Side-chain edits in a nanobody designed against a bacterial acylphosphatase

The target was a bacterial acylphosphatase, a small enzyme that hydrolyses acyl phosphates. The site considered here comprised a helix near its N-terminus, the loop leading into that helix, and neighbouring strand and loop segments, including the C-terminal end of the chain.

Target sequence: MRSVKLKIYGKVQGVYFRVHTQENARQLSLNGYVKNCPDGTVEALAEGDDKNVEAFIEWCRKGPIEASVLRVDIHESTVKNYSGFAILRD

Starting nanobody sequence: QVQLQESGGGLVQAGGSLRLSCAASGNSFSDYAPGWYRQAPGKEREFVAGIDDVGTAYADSVKGRFTISRDNAKNTVYLQMNSLKPEDTAVYYCAAVELGYVTDYWGQGTQVTVSS

Structure prediction before any mutation:
């Protein structure tokens, strides 16, 4: 069981990134959230099985087709037992 | 709760156009990120186009030919499909993700068939 918080830099807002992130997290049975940040980045928190958390990170490095991901900062986090994977506003 | 109903599918010749509509009943679409997906026989469902509170996105295979739009006053989202190709033949599904929640909603689908 692992939890990570990601800060995703690049051309990542206005490209449906949050919805695609939620779809990927659900396929990987991960809980947490994704949101757009005021500084133009995307923040995601994903918690679940260690292998699936790694797969989620690799997906975020690529992003959806219209995104251009330049960098992903990864911070380990404590498991908080989120229910599902939500898209947050702001 | 929202219920989604697609319409506008049908048979069209290659090069033609169709406009799909997705009407929501119940709650307002303004709190959702609606999108269009499609599934051809024997293939996995694939993303076509999406619109949220910030912008739009398209699959590469439809970019430049398809346009997603929404009319929040009519609680409806549209997919304008131009320059249709036989490979666009599929069942098209409207979906909506509720912002701030984990729930998404799906319509039952509308068939689009493009003859050569």
């Amino acid at each position: 069981m692992r939890s990570v918080k990601l800060k995703i830099y690049g051309k990542v807002q206005g490209v449906y990134f949050r919805v695609h992130t939620q779809e990927n997290a659900r396929q990987l049975s991960l809980n947490g959230y994704v949101k757009n940040c005021p500084d133009g980045t995307v923040e995601a928190l994903a918690e679940g099985d260690d292998k699936n958390v790694e797969a989620f990170i690799e997906w975020c490095r690529k992003g959806p087709i219209e995104a251009s991901v330049l960098r992903v900062d990864i911070h380990e986090s404590t498991v908080k037992n989120y229910s599902g994977f939500a898209i947050l506003r702001d | 709760q929202v219920q989604l109903q697609e319409s506008g599918g049908g048979l069209v010749q290659a090069g033609g156009s169709l406009r799909l509509s997705c009407a929501a009943s119940g709650n307002s679409f303004s709190d959702y990120a609606p999108g269009w997906y499609r599934q051809a026989p024997g293939k996995e469902r694939e993303f076509v186009a999406g619109i949220d509170d910030v912008g739009t996105a398209y699959a590469d295979s439809v970019k430049g030919r398809f346009t997603i739009s929404r009319d929040n006053a009519k609680n409806t989202v549209y997919l304008q499909m131009n320059s249709l190709k036989p490979e666009d033949t599929a069942v098209y599904y409207c979906a909506a993700v509720e912002l701030g929640y984990v729930t998404d909603y799906w319509g039952q689908g509308t068939q689009v068939t493009v003859s050569s």

All structures and binding effects were predicted by computation, and none was measured experimentally. The 116 residues of the nanobody were numbered sequentially rather than by an antibody scheme. Each mutant was made from, and compared with, the parent sequence, meaning the best design up to that point. The starting design could not be placed on the target with confidence.

1. The D104T mutant was predicted to gain affinity for the target. Asp104, in CDR3 of the binder, had no assignable contacts because the starting pose was uncertain, whereas Thr104 formed a hydrogen bond with Arg26 in the target helix. A short, neutral hydroxyl side chain apparently suited this position better than a carboxylate, despite the positive charge nearby. D104T was carried forward.

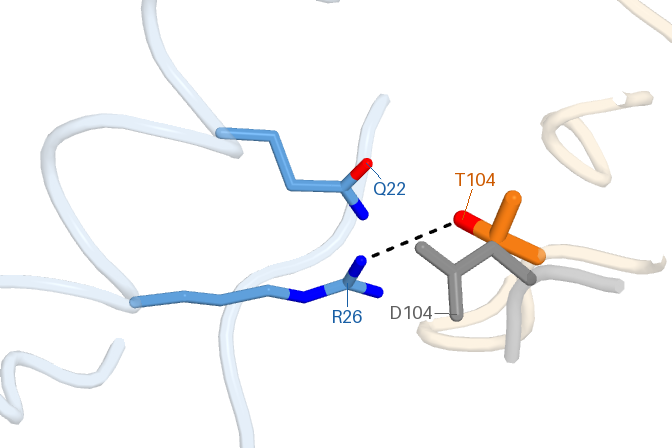
Close-up of D104T with target Gln22 and Arg26, showing the old side chain in gray, the new one in orange and target residues in blue. Dashes in these pictures mark polar contacts in a single prediction; the discussion ignores those that don't recur across predictions.

2. Scoring I51W suggested poorer predicted binding. Ile51, in CDR2 of the binder, had made only glancing contact with target Tyr16, and with tryptophan there the complex had no reliable pose. The bulky indole may have disturbed the neighbouring CDR2 residues, although the contacts did not establish this. The edit was dropped.

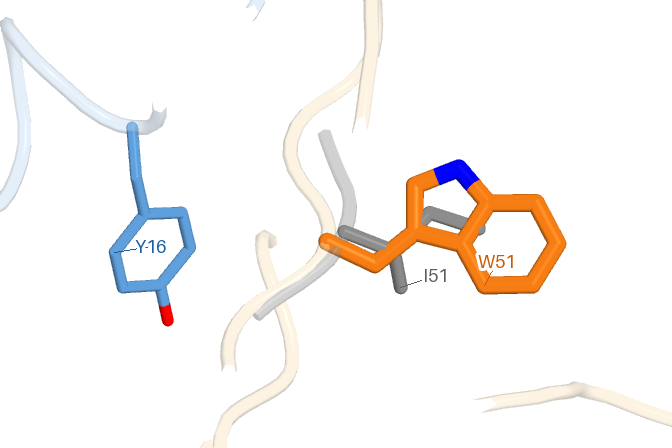
Close-up of I51W with target Tyr16.

3. After D52E, the binder was expected to bind far more loosely. Its CDR2 residue Asp52 had rested against target Tyr16 and formed a salt bridge with target Arg18, whereas the Glu52 mutant could not be positioned reliably. Glutamate kept the charge but added a methylene group, which implied that the placement of the carboxylate mattered and that charge alone was insufficient. The parent sequence kept Asp52.

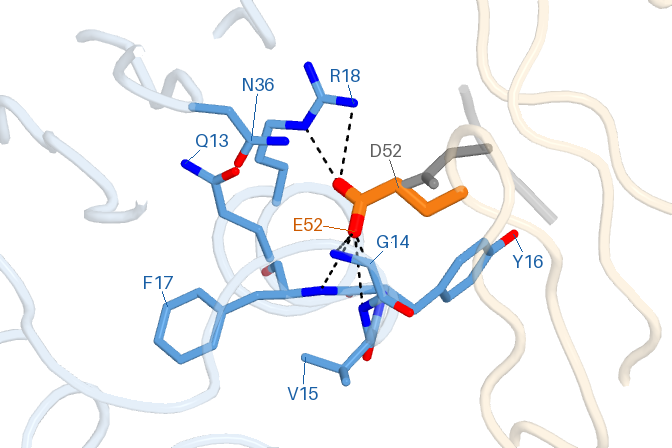
Close-up of D52E with target Gln13 to Arg18 and Asn36.

4. The G100A mutant was predicted to lose much of its affinity. Gly100, in CDR3 of the binder, had formed a main-chain hydrogen bond with the backbone of Ile87 in the target's C-terminal strand. With alanine, no dependable arrangement emerged. Backbone pairing requires close approach, so the methyl group may have crowded the strand or disfavoured a loop conformation open to glycine. The edit was not retained.

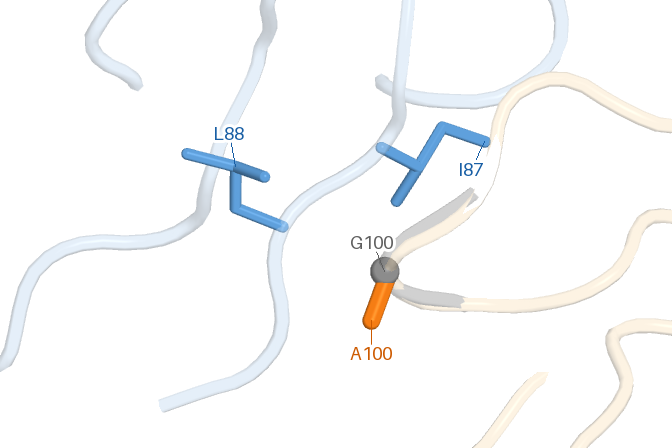
Close-up of G100A with target Ile87 and Leu88.

5. Scoring A57V pointed to much poorer modelled binding. Ala57, in CDR2 of the binder, had lain against target Val15 and Tyr16 in the loop before the helix, and valine left the pose uncertain. The alanine methyl probably filled the available space already, leaving little room for a branched side chain even beside hydrophobic partners. Alanine was kept.

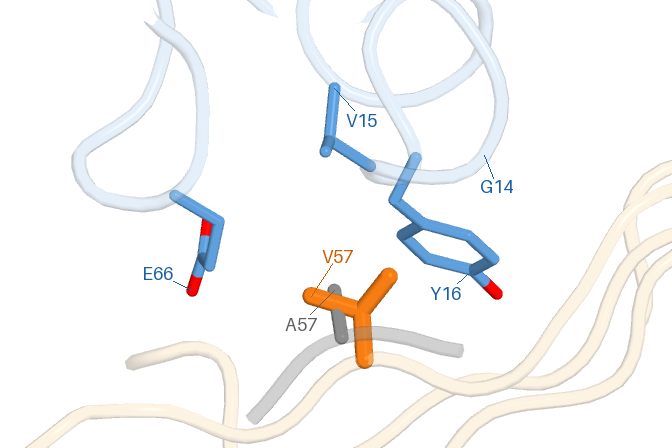
Close-up of A57V with target Gly14, Val15, Tyr16 and Glu66.

6. After G50V, the binder was predicted to hold the target far more weakly. Its Gly50, in CDR2, had only grazed target Tyr16, and the valine mutant had no well-defined binding mode. The light contact did not necessarily mark a cavity to be filled, since the absence of a side chain may have been what left room for the tyrosine ring. The parent sequence was unchanged.

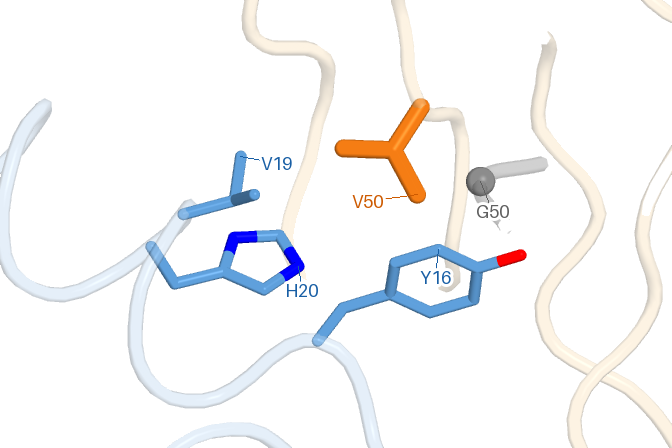
Close-up of G50V with target Tyr16, Val19 and His20.

7. The G50A mutant was computed to suffer a large loss of affinity. The marginal contact between binder Gly50 and target Tyr16 again gave way to an unresolved pose. Because even a methyl group was poorly tolerated, the branching of valine was unlikely to be the whole explanation, and the position appeared to need the small size or backbone freedom of glycine. This edit was also discarded.

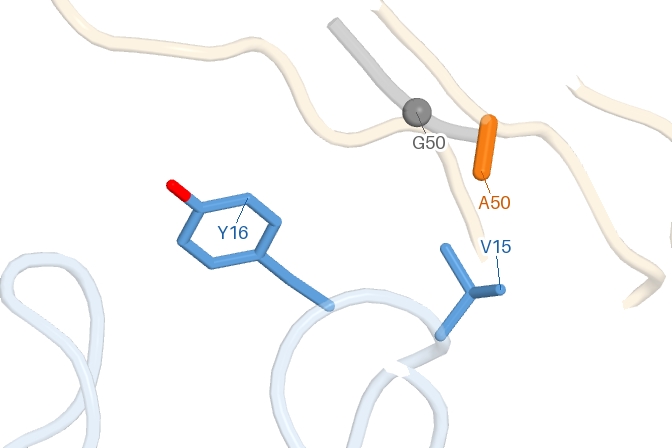
Close-up of G50A with target Val15 and Tyr16.

8. Scoring L99V indicated weaker predicted binding. Leu99, in CDR3 of the binder, had packed against both Ile87 and Arg89 at the target's C-terminus, whereas Val99 kept only the contact with the arginine. The shorter side chain presumably could not span the two residues, and so gave up a hydrophobic contact with the isoleucine. Leucine remained in the parent sequence.

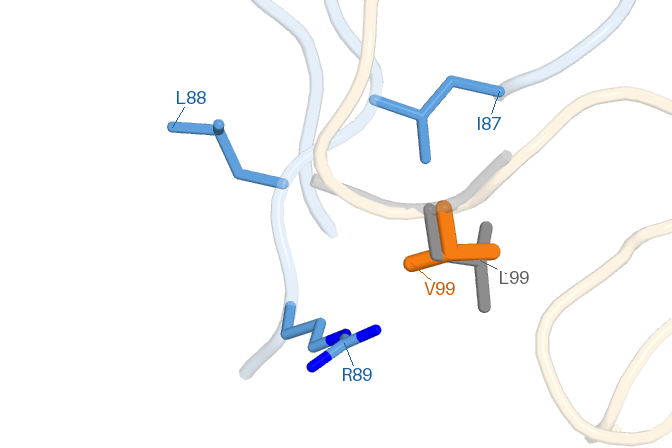
Close-up of L99V with target Ile87, Leu88 and Arg89.

9. After A33V, the binder was expected to bind far more tightly. Its CDR1 residue Ala33 had made a backbone hydrogen bond to target Tyr16, whereas Val33 packed against both Tyr16 and Val19 of the target. Elsewhere, binder Asp52 lost its packing with target Tyr16, binder Asp53 its salt bridge with target Arg18, and binder Thr104 its hydrogen bond to target Arg26. Covering the hydrophobic patch where the target loop entered the helix seemed to outweigh these losses. A33V joined D104T in the parent sequence.

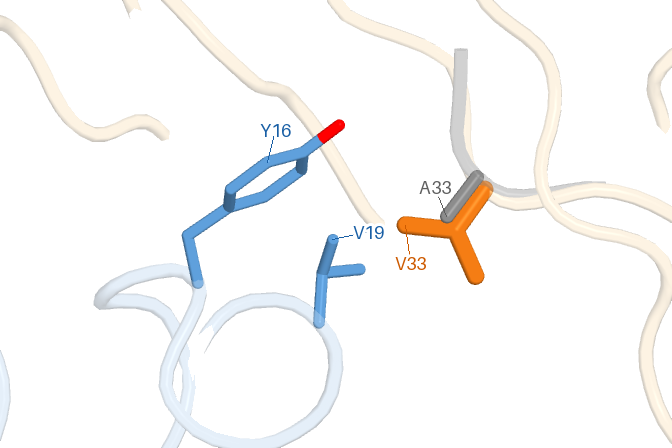
Close-up of A33V with target Tyr16 and Val19.

10. The D31S mutant was predicted to keep roughly the affinity of the parent sequence. Asp31, in CDR1 of the binder, had formed a salt bridge with target Arg89, which Ser31 merely brushed. The ion pair therefore appeared to contribute little, as is common where water competes for charged groups near a chain terminus. The edit was not adopted.

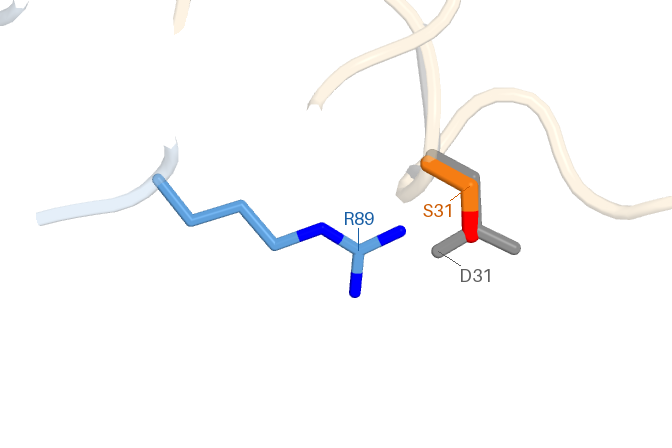
Close-up of D31S with target Arg89.

11. Scoring L99Y suggested better modelled binding. Like the leucine it replaced, binder Tyr99 packed against target Ile87 and Arg89. Elsewhere, the backbone of binder Ser30 gained a hydrogen bond to target Arg89, and binder Asp53 and Thr104 regained their links to target Arg18 and Arg26, respectively, while binder Val97 lost contact with target Val19. The flat ring may have offered a broader surface to the isoleucine and arginine, although its direct effect could not be separated from these wider adjustments. L99Y was carried forward.

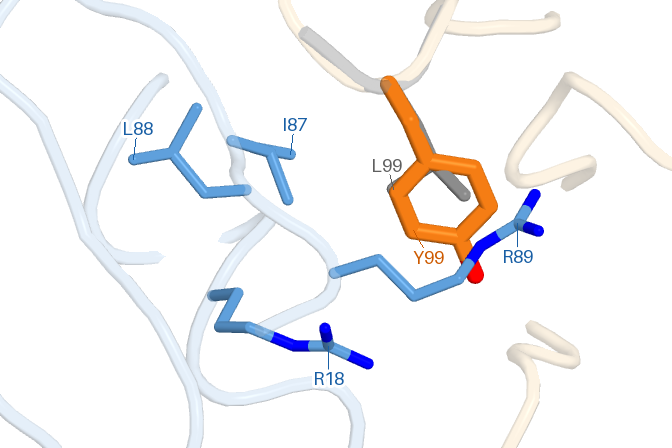
Close-up of L99Y with target Arg18, Ile87, Leu88 and Arg89.

12. After G35R, the binder was predicted to bind much more loosely. Its Gly35, at the end of CDR1, had been just within reach of target Tyr16, and the arginine mutant could not be placed with any certainty. A long, charged side chain was probably hard to accommodate so near the hydrophobic contacts around that tyrosine. Glycine was retained.

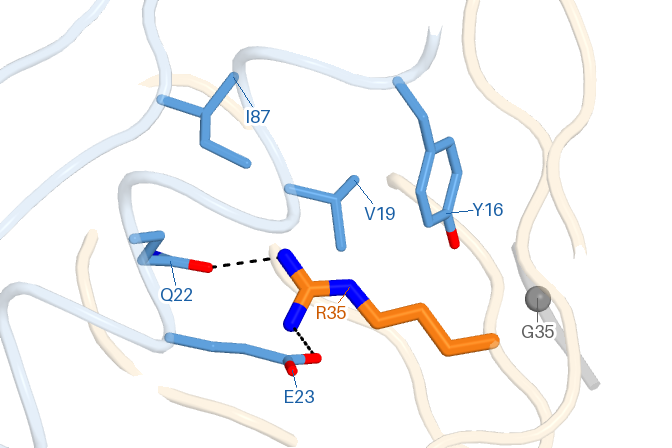
Close-up of G35R with target Tyr16, Val19, Gln22, Glu23 and Ile87.

13. The D52Q mutant was expected to lose a great deal of affinity. Binder Asp52 had maintained its salt bridge with target Arg18 in the parent sequence, but glutamine, which is longer and uncharged, gave no trustworthy pose. Together with D52E, this suggested a need for the short reach of aspartate, although the separate cost of removing the charge remained unknown. The edit was rejected.

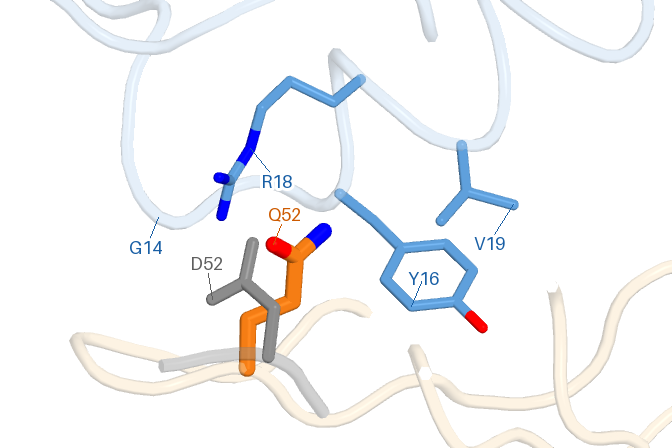
Close-up of D52Q, laid onto the pose of the parent sequence, with target Gly14, Tyr16, Arg18 and Val19.

14. Scoring V97D indicated far poorer predicted binding. Val97, in CDR3 of the binder, had packed against target Ile87, and Asp97 did so too, so the contacts alone did not explain the loss. A plausible cause was the cost of stripping water from a carboxylate and setting it against a nonpolar side chain. Valine stayed in place.

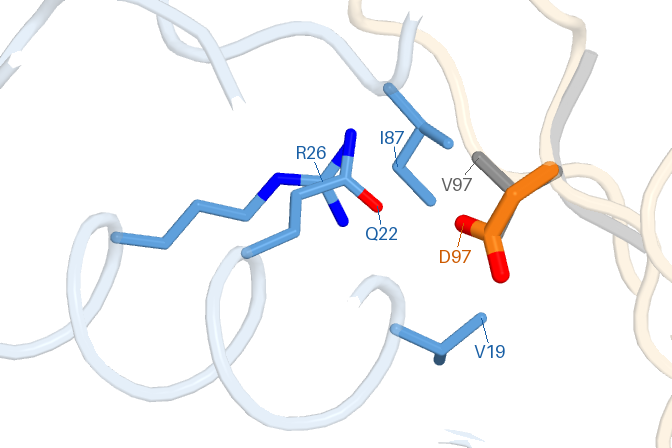
Close-up of V97D with target Val19, Gln22, Arg26 and Ile87.

15. After G50L, the binder was computed to bind far less tightly. Its Gly50 still only skimmed target Tyr16 in the parent sequence, and leucine left the complex without a settled pose. Alanine, valine and leucine had thus behaved alike, which supported the inference that there was little room for a side chain here. The parent sequence was kept.

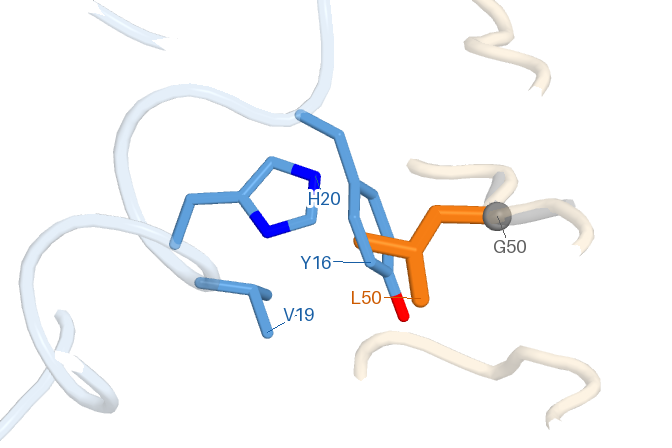
Close-up of G50L, laid onto the pose of the parent sequence, with target Tyr16, Val19 and His20.

16. The T104D mutant, which restored the starting residue, was predicted to lose affinity. The hydrogen bond from binder Thr104 to target Arg26 became a salt bridge, and binder Ala57 gained packing against target Tyr16. These seemingly favourable changes did not account for the result. The ion pair may have failed to repay the cost of desolvating aspartate, a reading consistent with the earlier effect of D104T. Threonine was retained.

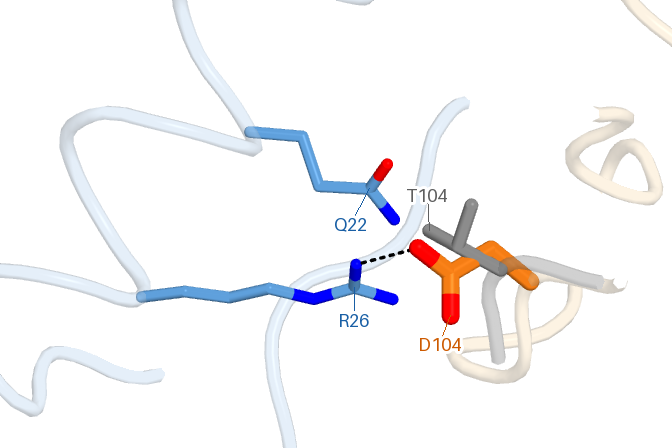
Close-up of T104D with target Gln22 and Arg26.

17. Scoring Y99G suggested much weaker modelled binding. Binder Tyr99 had lain across target Ile87 and Arg89, and without its side chain no reliable pose was found. Glycine removed the packing surface and may also have loosened CDR3. Taken with the valine and leucine results, this implied that the position benefited from a side chain large enough to cover both target residues. The edit was not kept.

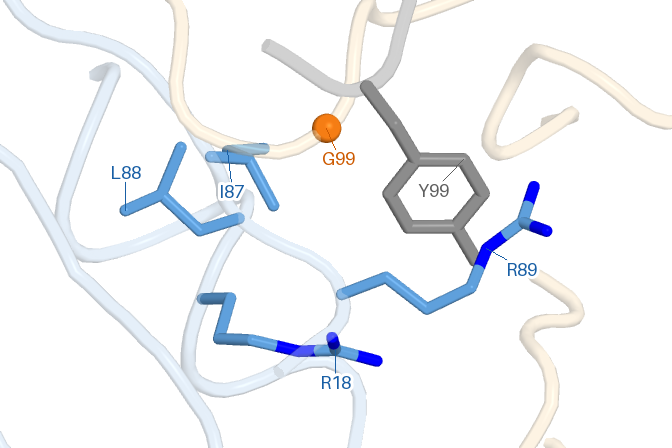
Close-up of Y99G, laid onto the pose of the parent sequence, with target Arg18, Ile87, Leu88 and Arg89.

The best design overall was A33V+L99Y+D104T. It was predicted to bind far better than the starting nanobody, and its interface was modelled with confidence.

Final sequence: QVQLQESGGGLVQAGGSLRLSCAASGNSFSDYVPGWYRQAPGKEREFVAGIDDVGTAYADSVKGRFTISRDNAKNTVYLQMNSLKPEDTAVYYCAAVEYGYVTTYWGQGTQVTVSS

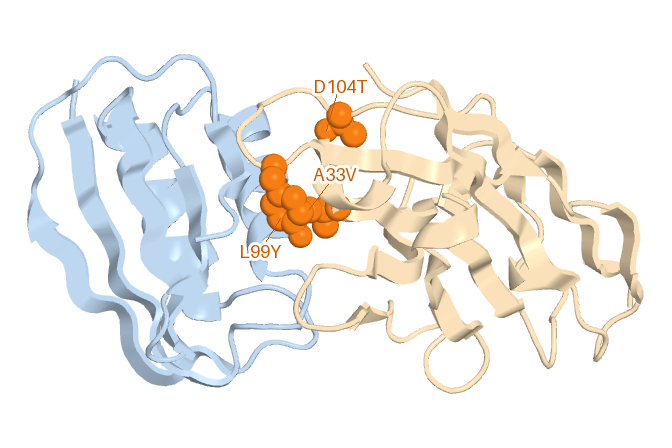
The whole final complex, with the target in pale blue, the binder in pale orange and the side chains that differ from the start as orange spheres.

The predictions favoured a binder that covered two largely hydrophobic areas of this target with closely fitted side chains. At target Tyr16 and Val19, they preferred valine to alanine at binder position 33. At the target's C-terminus, they favoured nonpolar binder Val97 against target Ile87, a large aromatic residue at binder position 99 across target Ile87 and Arg89, and glycine at binder position 100 for backbone pairing. Among polar contacts, they favoured the short aspartate at binder position 52 facing target Arg18, but neutral threonine at binder position 104 facing target Arg26.

Other modelled contacts were not tested by edits. Binder Asp53 also paired with target Arg18, binder Val54 lay against target Gln13 and Gly14, and binder Val102 covered target Gly84 to Ala86. From the binder framework, Phe47 met target Tyr16 and His20, while Tyr37, Asp60 and Lys63 engaged target Glu23, Ile65 and Glu66, respectively.

The predictions disfavoured added bulk around target Tyr16 at binder positions 35, 50, 51, 52 and 57. In CDR3 they disfavoured a smaller residue at position 99, even a methyl group at position 100, and aspartate at position 97 or 104, including where it could form a salt bridge.